Biochemist: The target has a tryptophan in a helical stretch, with strands and a loop nearby. It is a cysteine proteinase inhibitor from the legume family, and the binder is a nanobody, numbered sequentially rather than by an antibody scheme.

The target sequence: MAALGGFTDITGAQNSIDIENLARFAVDEHNKKENAVLEFVRVISAKKQVVSGTLYYITLEANDGVTKKVYETKVLEKPWLNIKEVQEFKPITVAVNPLSVTV

The starting nanobody: QVQLVETGGGLVQAGGSLRLSCAASGNTLSLYDMGWFRQAPGKQRELVAAITTRGSINYADSVKGRFTISRDNTKGSVYLQMNSLKPEDTAVYYCAALPAGLDPNPEMYWGRGTQVTVSS

This is the structural model for those sequences.
């Protein structure tokens, strides 16, 4: 479980209620910011980086009203402030390993 | 590297208002997440309000709707507007700053505190 470049993969992220809650938070914040209507589907994977807080990199699936798409989001959690911030939310096109996406 | 000085505390009757100010010197305030904490005698220090460098804000449930945090990076100041004060708000209030960068072990800076006393 070495932190290569400061990142640590989160084993079992797809079944973690804590990671799911962060992912839902990111989808909700994205919808508010962009006036979007994404519907959270599931977490695919996640990793984290300890910074001034913890930065989570979450790969998730959401329905955009037409199809299910895969997104990558960065969520910064700052426990001393009890704050979560979505720093990035973007669709992923071809960088995802298709064989690792199946649950 | 940042020095914090709180002002604006004092004695006020329940239902009253106070405005706390936290002046920062020694470094650029825009590099820090800022918070107000309070500690009553015999109690643990608790977060009251926080504002990040990106402007995200959090309040303790006990103060939501009554307190407002703001920051003015140009003046290097953070404020806490406290309305509808209750006796349970009586405490020493501390301003705190935490560097918001990539440092995994950042040092938190604290002010000296200012006393707020709310009489019934």
């Amino acid at each position: 479980m070495a932190a290569l470049g400061g990142f640590t993969d989160i084993t079992g992220a797809q079944n973690s209620i804590d990671i799911e809650n962060l992912a839902r938070f990111a989808v909700d914040e994205h919808n508010k910011k962009e006036n979007a209507v994404l519907e959270f589907v599931r977490v695919i994977s996640a990793k984290k980086q300890v910074v001034s807080g913890t930065l989570y990199y979450i790969t998730l699936e959401a329905n955009d009203g037409v199809t299910k798409k895969v997104y990558e989001t960065k969520v910064l959690e700052k426990p001393w402030l009890n704050i979560k911030e979505v720093q990035e939310f973007k669709p992923i096109t071809v960088a995802v390993n298709p064989l690792s996406v199946t649950v | 590297q940042v020095q914090l000085v709180e002002t604006g505390g004092g004695l006020v009757q329940a239902g009253g208002s106070l405005r706390l100010s936290c002046a920062a010197s020694g470094n650029t305030l825009s590099l820090y997440d800022m918070g107000w904490f309070r500690q009553a005698p015999g109690k643990q220090r608790e977060l009251v309000a926080a504002i990040t460098t990106r402007g995200s804000i959090n309040y303790a449930d006990s103060v939501k709707g009554r307190f407002t945090i703001s920051r003015d990076n140009t003046k290097g100041s953070v404020y806490l507007q406290m309305n509808s004060l209750k006796p349970e708000d009586t405490a020493v209030y501390y301003c705190a700053a935490l560097p918001a960068g990539l440092d995994p072990n950042p040092e938190m800076y604290w002010g000296r505190g200012t006393q707020v006393t709310v009489s019934s």

What kind of evidence do we have?

Structural biologist: Structures and outcomes alike are computed, so each change is judged from a modelled interface, with nothing measured. The starting design, our first lead, has no reliably predicted placement on the target.

Biochemist: Does L102G, in the binder's CDR3, undermine the current lead?

Structural biologist: No, it is predicted to keep pace. Glycine removes the side chain and frees the backbone, but the placement remains uncertain, so there are no contacts to trust. The lead stays.

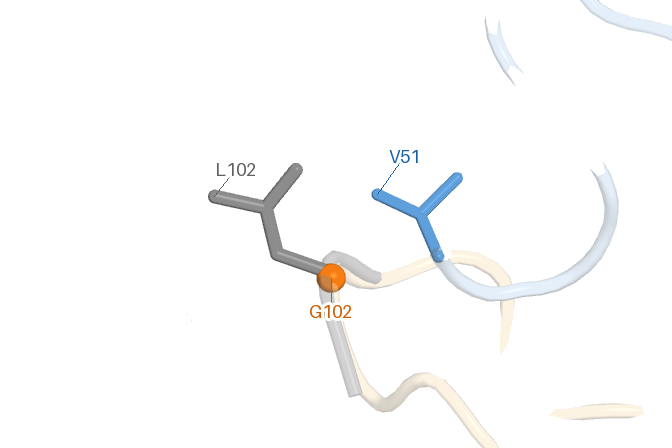
L102G near target V51, with the old side chain gray, the new one orange and target residues blue. Here and below, any dashes link polar atoms that lie close in one sampled model; a bond that most other predictions lack is treated as absent in the text.

Biochemist: Verdict on L102Y?

Structural biologist: Detrimental, by prediction. Tyrosine puts a larger, aromatic group in the loop, but neither version docks convincingly, so I can't point to a cause.

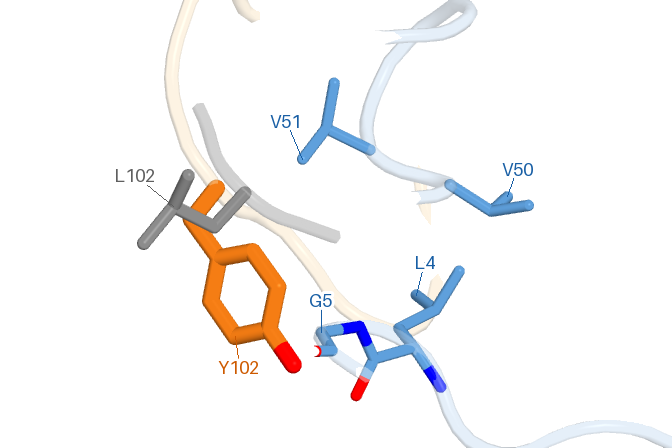
L102Y with target L4, G5, V50 and V51.

Biochemist: How does A50I fare against the current lead?

Structural biologist: It is predicted to fare worse. A small CDR2 side chain becomes bulky and branched. Crowding is conceivable, but the binding mode is still too uncertain to show it. Alanine stays.

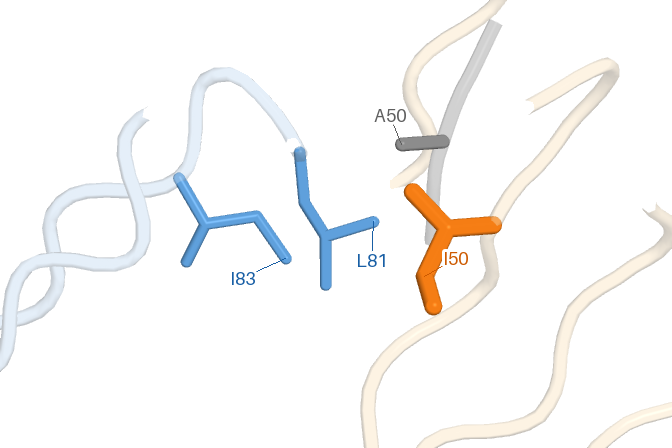
A50I with target L81 and I83.

Biochemist: Does L102I hurt binding?

Structural biologist: No, predicted binding is essentially unchanged. Isoleucine is about as large and greasy as leucine, and the nanobody still finds no definite position. We keep leucine.

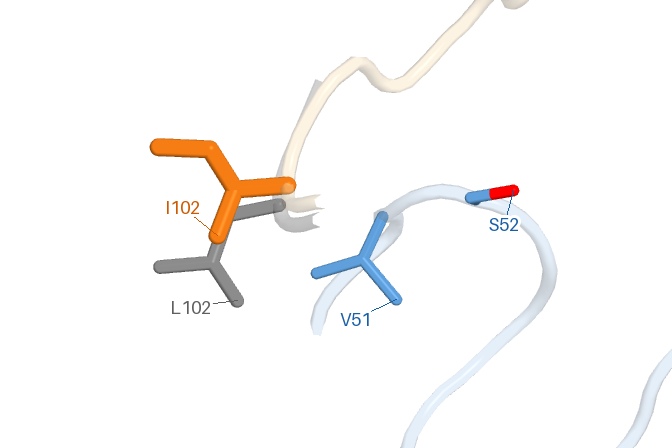
L102I with target V51 and S52.

Biochemist: How should L98R rank against the current lead?

Structural biologist: Above it in the predictions, and it becomes the new lead. Where the leucine version had no dependable placement, this one does, with R98 of CDR3 lying against the target's W80. Arginine ends in a flat, positively charged group that suits the face of an aromatic ring, so I infer a cation–π interaction that helps anchor the nanobody.

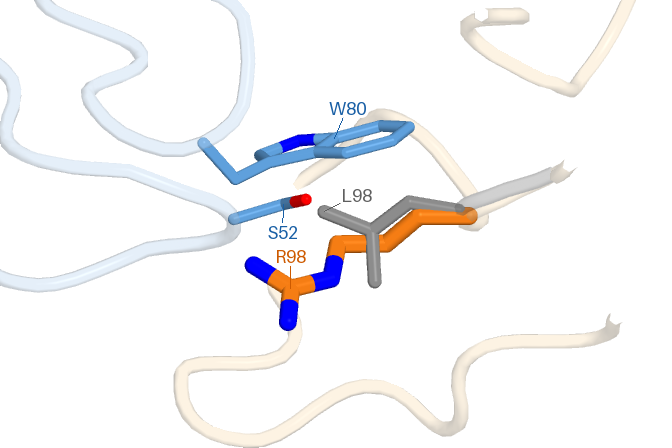
L98R with target S52 and W80.

Biochemist: Does D33E undermine what the current lead does well?

Structural biologist: Yes, the predicted loss is large. D33, in CDR1, forms a salt bridge with the target's K78 and rests against both that lysine and L81. Glutamate keeps the charge and adds just a methylene, yet the whole placement becomes unreliable. That suggests reach matters here as well as charge.

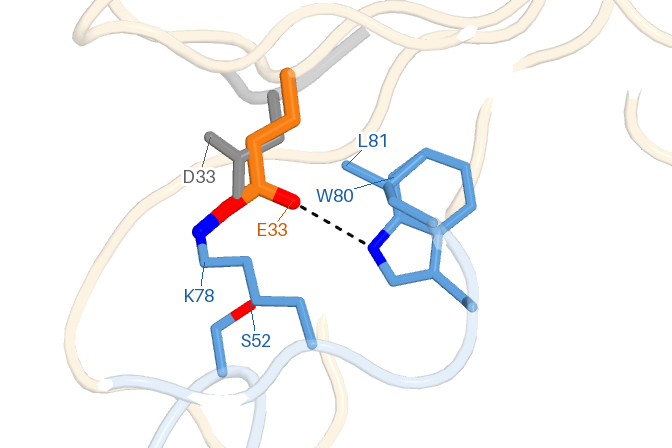
D33E with target S52, K78, W80 and L81.

Biochemist: Verdict on A96M?

Structural biologist: Beneficial in the model, so it is carried forward with R98. At the base of CDR3, alanine only grazes the target's W80, while methionine brushes L81 as well. Meanwhile the binder's F37 loses its contact with W80. A longer, flexible, nonpolar side chain may fill the space beside these hydrophobic residues better, though such light contacts hardly settle the reason.

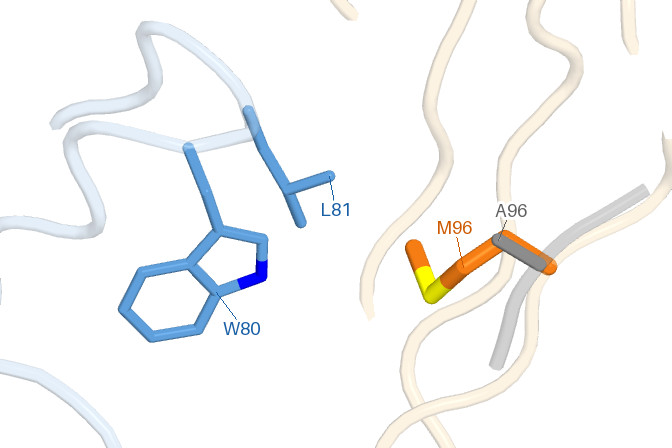
A96M with target W80 and L81.

Biochemist: Briefly, how does I57D compare with the current lead?

Structural biologist: It is predicted to fare far worse. Both isoleucine and aspartate at this CDR2 position skim the target's I83, and the binder's R54 even gains a hydrogen bond to the backbone of target Q87. The contacts don't account for the drop. A charge may be unwelcome near I83, or isoleucine may support the loop's shape.

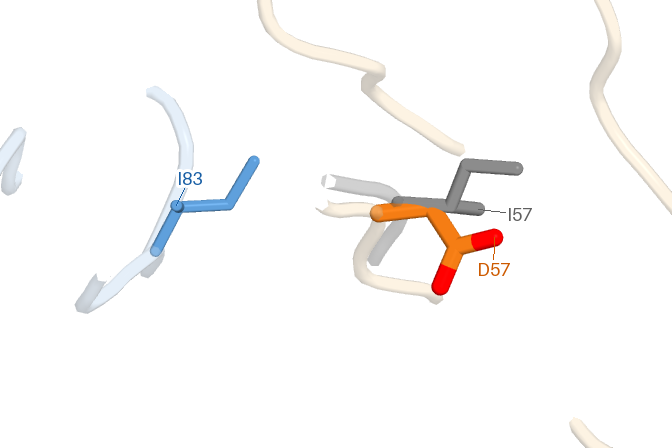
I57D with target I83.

Biochemist: Does R98K hurt binding?

Structural biologist: Yes, it is expected to. Lysine keeps the positive charge and still lies against the target's W80. Its compact amino tip lacks arginine's broad, planar surface, which may make it a poorer partner for the ring.

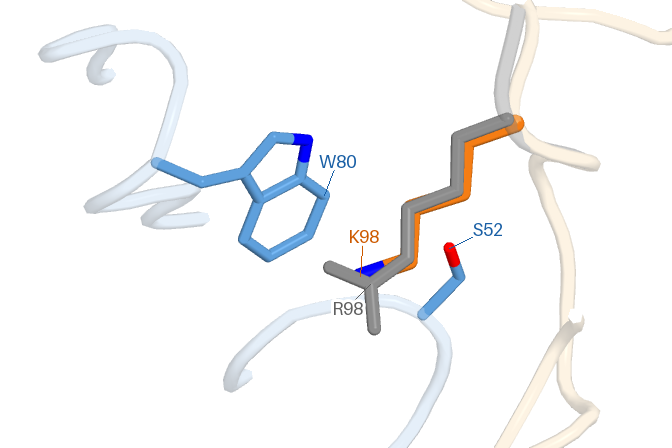
R98K with target S52 and W80.

Biochemist: Where should R98V rank against the current lead?

Structural biologist: Far below it, as modelled. Valine is short and uncharged, and it makes only glancing contact with the target's W80 where arginine lay against it. The binder's L102 now settles onto target V51, but that evidently doesn't compensate.

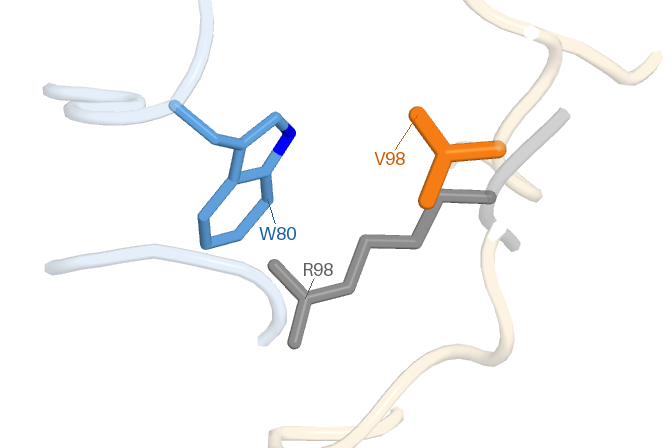
R98V with target W80.

Biochemist: Does R98M undermine the current lead?

Structural biologist: Yes, severely, according to the prediction. Methionine offers much of arginine's length without its charge, and in place of a defined contact with the target's W80 we have no trustworthy docking at all. A long, nonpolar side chain seems insufficient here.

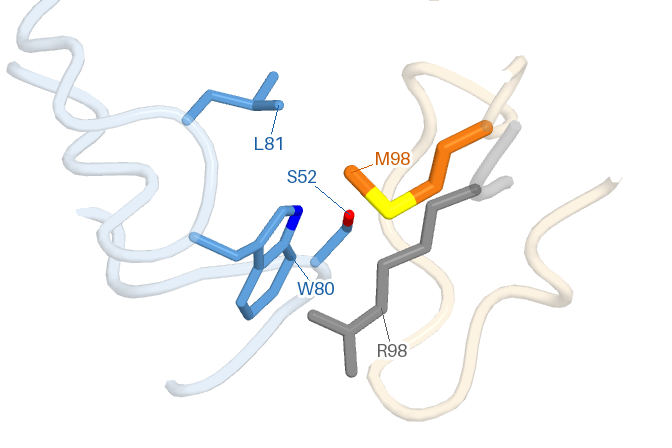
R98M with target S52, W80 and L81.

Biochemist: Verdict on D103T?

Structural biologist: Predicted to be beneficial, and it joins R98 and M96 in the lead. Aspartate and threonine at this CDR3 position make the same main-chain hydrogen bond with the backbone of target S52. The gains appear elsewhere: the binder's S56 comes to rest on target I83, and its N105 forms a backbone-to-backbone hydrogen bond with target V51. I infer an indirect effect, with the neutral, branched threonine perhaps favoring a loop shape that seats the nanobody better.

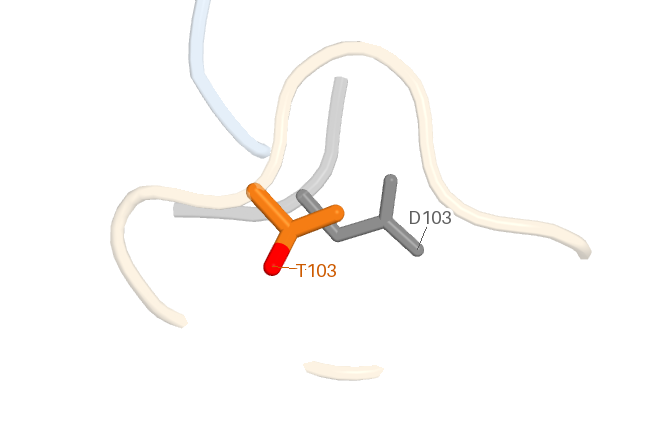
D103T, with no target residue close enough to be drawn.

Biochemist: In short, how does D33R fare against the current lead?

Structural biologist: Far worse, by prediction. Aspartate pairs with the target's K78 and sits against L81, whereas the arginine variant can't be placed with confidence. The change removes the salt bridge partner and would put a long, positive side chain near a lysine, so both repulsion and crowding are plausible.

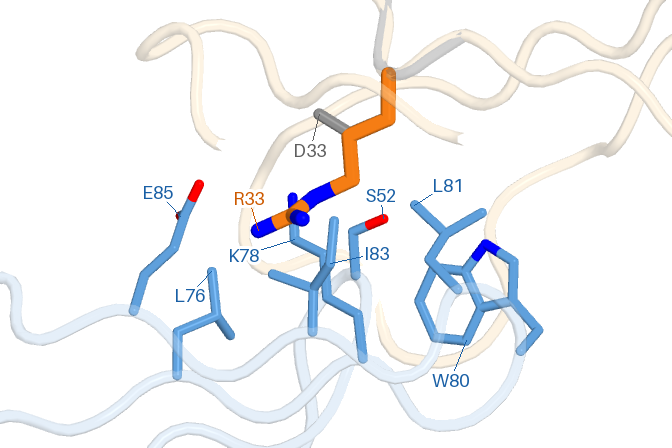
D33R laid onto the earlier design's pose, with target residues including K78, W80 and L81.

Biochemist: Does D33E hurt binding now that the lead carries M96 and T103?

Structural biologist: Yes, predicted binding again falls sharply. This time glutamate keeps the salt bridge to target K78 and the packing against K78 and L81, but the binder's S56 comes away from target I83. Accommodating the extra length may shift the nanobody. A salt bridge can survive in a design that is much poorer overall.

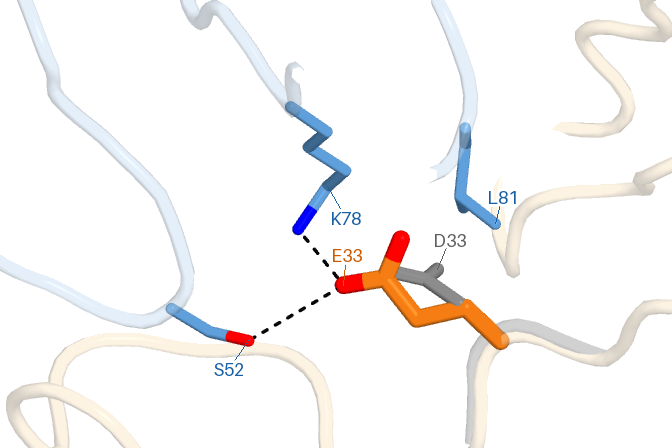
D33E with target S52, K78 and L81.

Biochemist: How should L102P rank against the current lead?

Structural biologist: Level with it in the predictions, so leucine stays. Leucine and proline both just brush the target's V50 and V51. The side chain seems to contribute little, which fits the neutral results for glycine and isoleucine. Tyrosine's earlier loss hints at a size limit, though those candidates lacked a reliable placement.

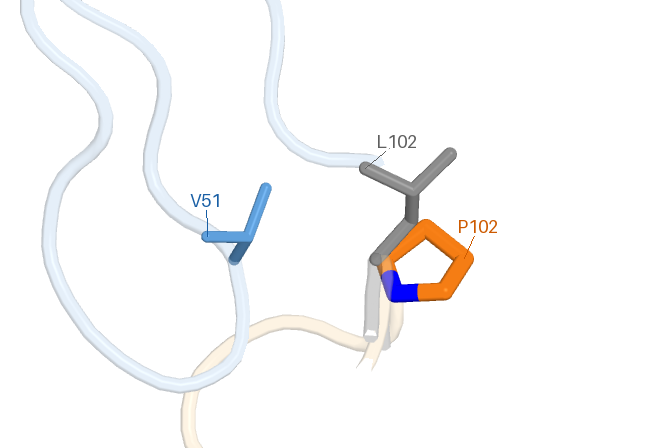
L102P with target V51.

Biochemist: Does G101H undermine what the current lead does well?

Structural biologist: Yes, it is predicted to. G101 in CDR3 hydrogen-bonds through its backbone to the backbone of target S52. Histidine loses that bond and only grazes target V51 and S52, and the binder's S56 leaves target I83. Glycine probably permits a close approach, or a backbone conformation, that histidine cannot match.

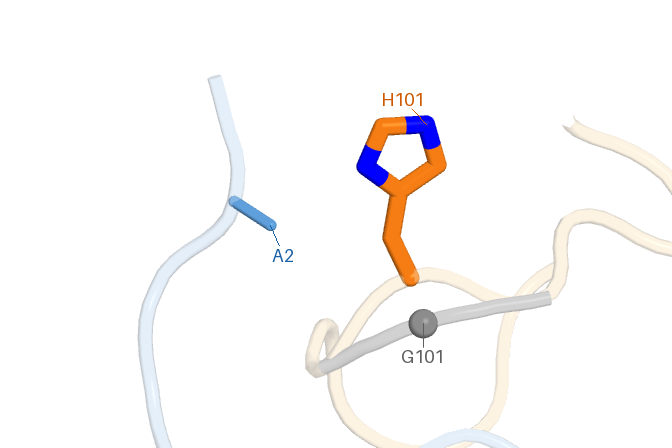
G101H with target A2.

Biochemist: Verdict on R98I?

Structural biologist: Strongly detrimental in the model. Isoleucine still lies against the target's W80, and the binder's P106 joins it there, but the backbone hydrogen bond between binder N105 and target V51 is lost. Nonpolar contact with the ring apparently cannot replace arginine, whose combination of reach, charge and a flat tip is missing from every other residue tried here.

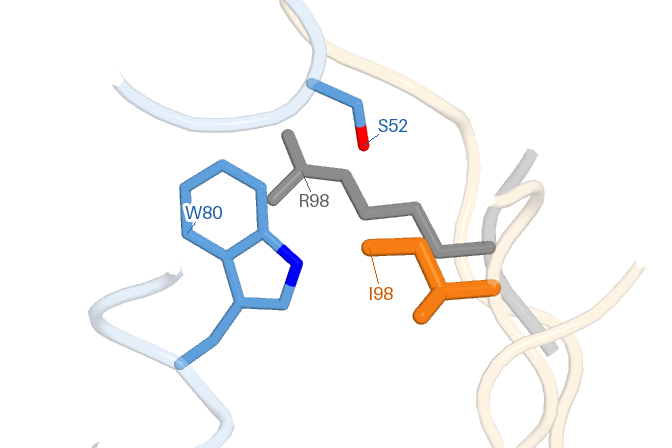
R98I with target S52 and W80.

Biochemist: Which design comes out best overall?

Structural biologist: The one carrying A96M/L98R/D103T. It is predicted to bind far better than the start, and its interface is modelled with confidence.

Its sequence: QVQLVETGGGLVQAGGSLRLSCAASGNTLSLYDMGWFRQAPGKQRELVAAITTRGSINYADSVKGRFTISRDNTKGSVYLQMNSLKPEDTAVYYCMARPAGLTPNPEMYWGRGTQVTVSS

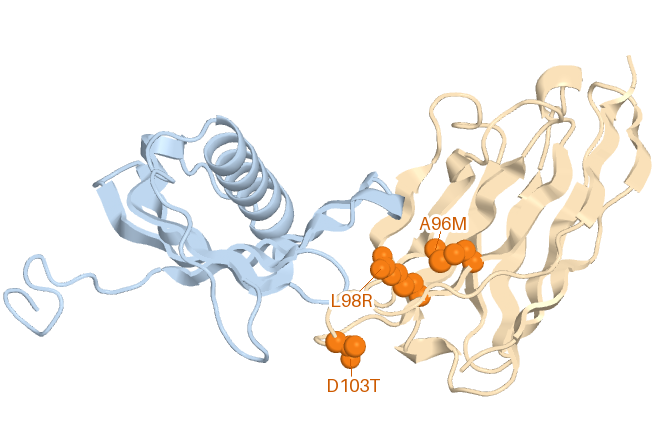
The whole final complex, with the target pale blue, the binder pale orange and the side chains that differ from the start as orange spheres.

Biochemist: So what does this target want from a binder?

Structural biologist: The predictions favor arginine at binder position 98 against the target's W80, with the binder's M108 also on that tryptophan and methionine at 96 close by. They favor aspartate at 33, a short acid that pairs with target K78 and rests on L81. The binder's L47 and A50 cover L81 too.

The target's V50 to S52 stretch is held largely through main-chain hydrogen bonds: binder P99, G101 and T103 bond to S52, and N105 to V51, while P104 and P106 add packing. Glycine is preferred over histidine at 101 and threonine over aspartate at 103, whereas 102 tolerates several nonaromatic residues.

In CDR2, the small hydroxyl-bearing T52 and S56 hydrogen-bond to target E85 and lie against I83. The binder's R54 rests on E85 and Q87, and its N58 bonds to the backbone of L81. Those four positions are not varied here, so their ideal side chains remain open.

The predictions argue against lysine and especially nonpolar residues at 98, a longer or positive side chain at 33, and aspartate at 57. With less structural support, they also disfavor isoleucine at 50 and tyrosine at 102.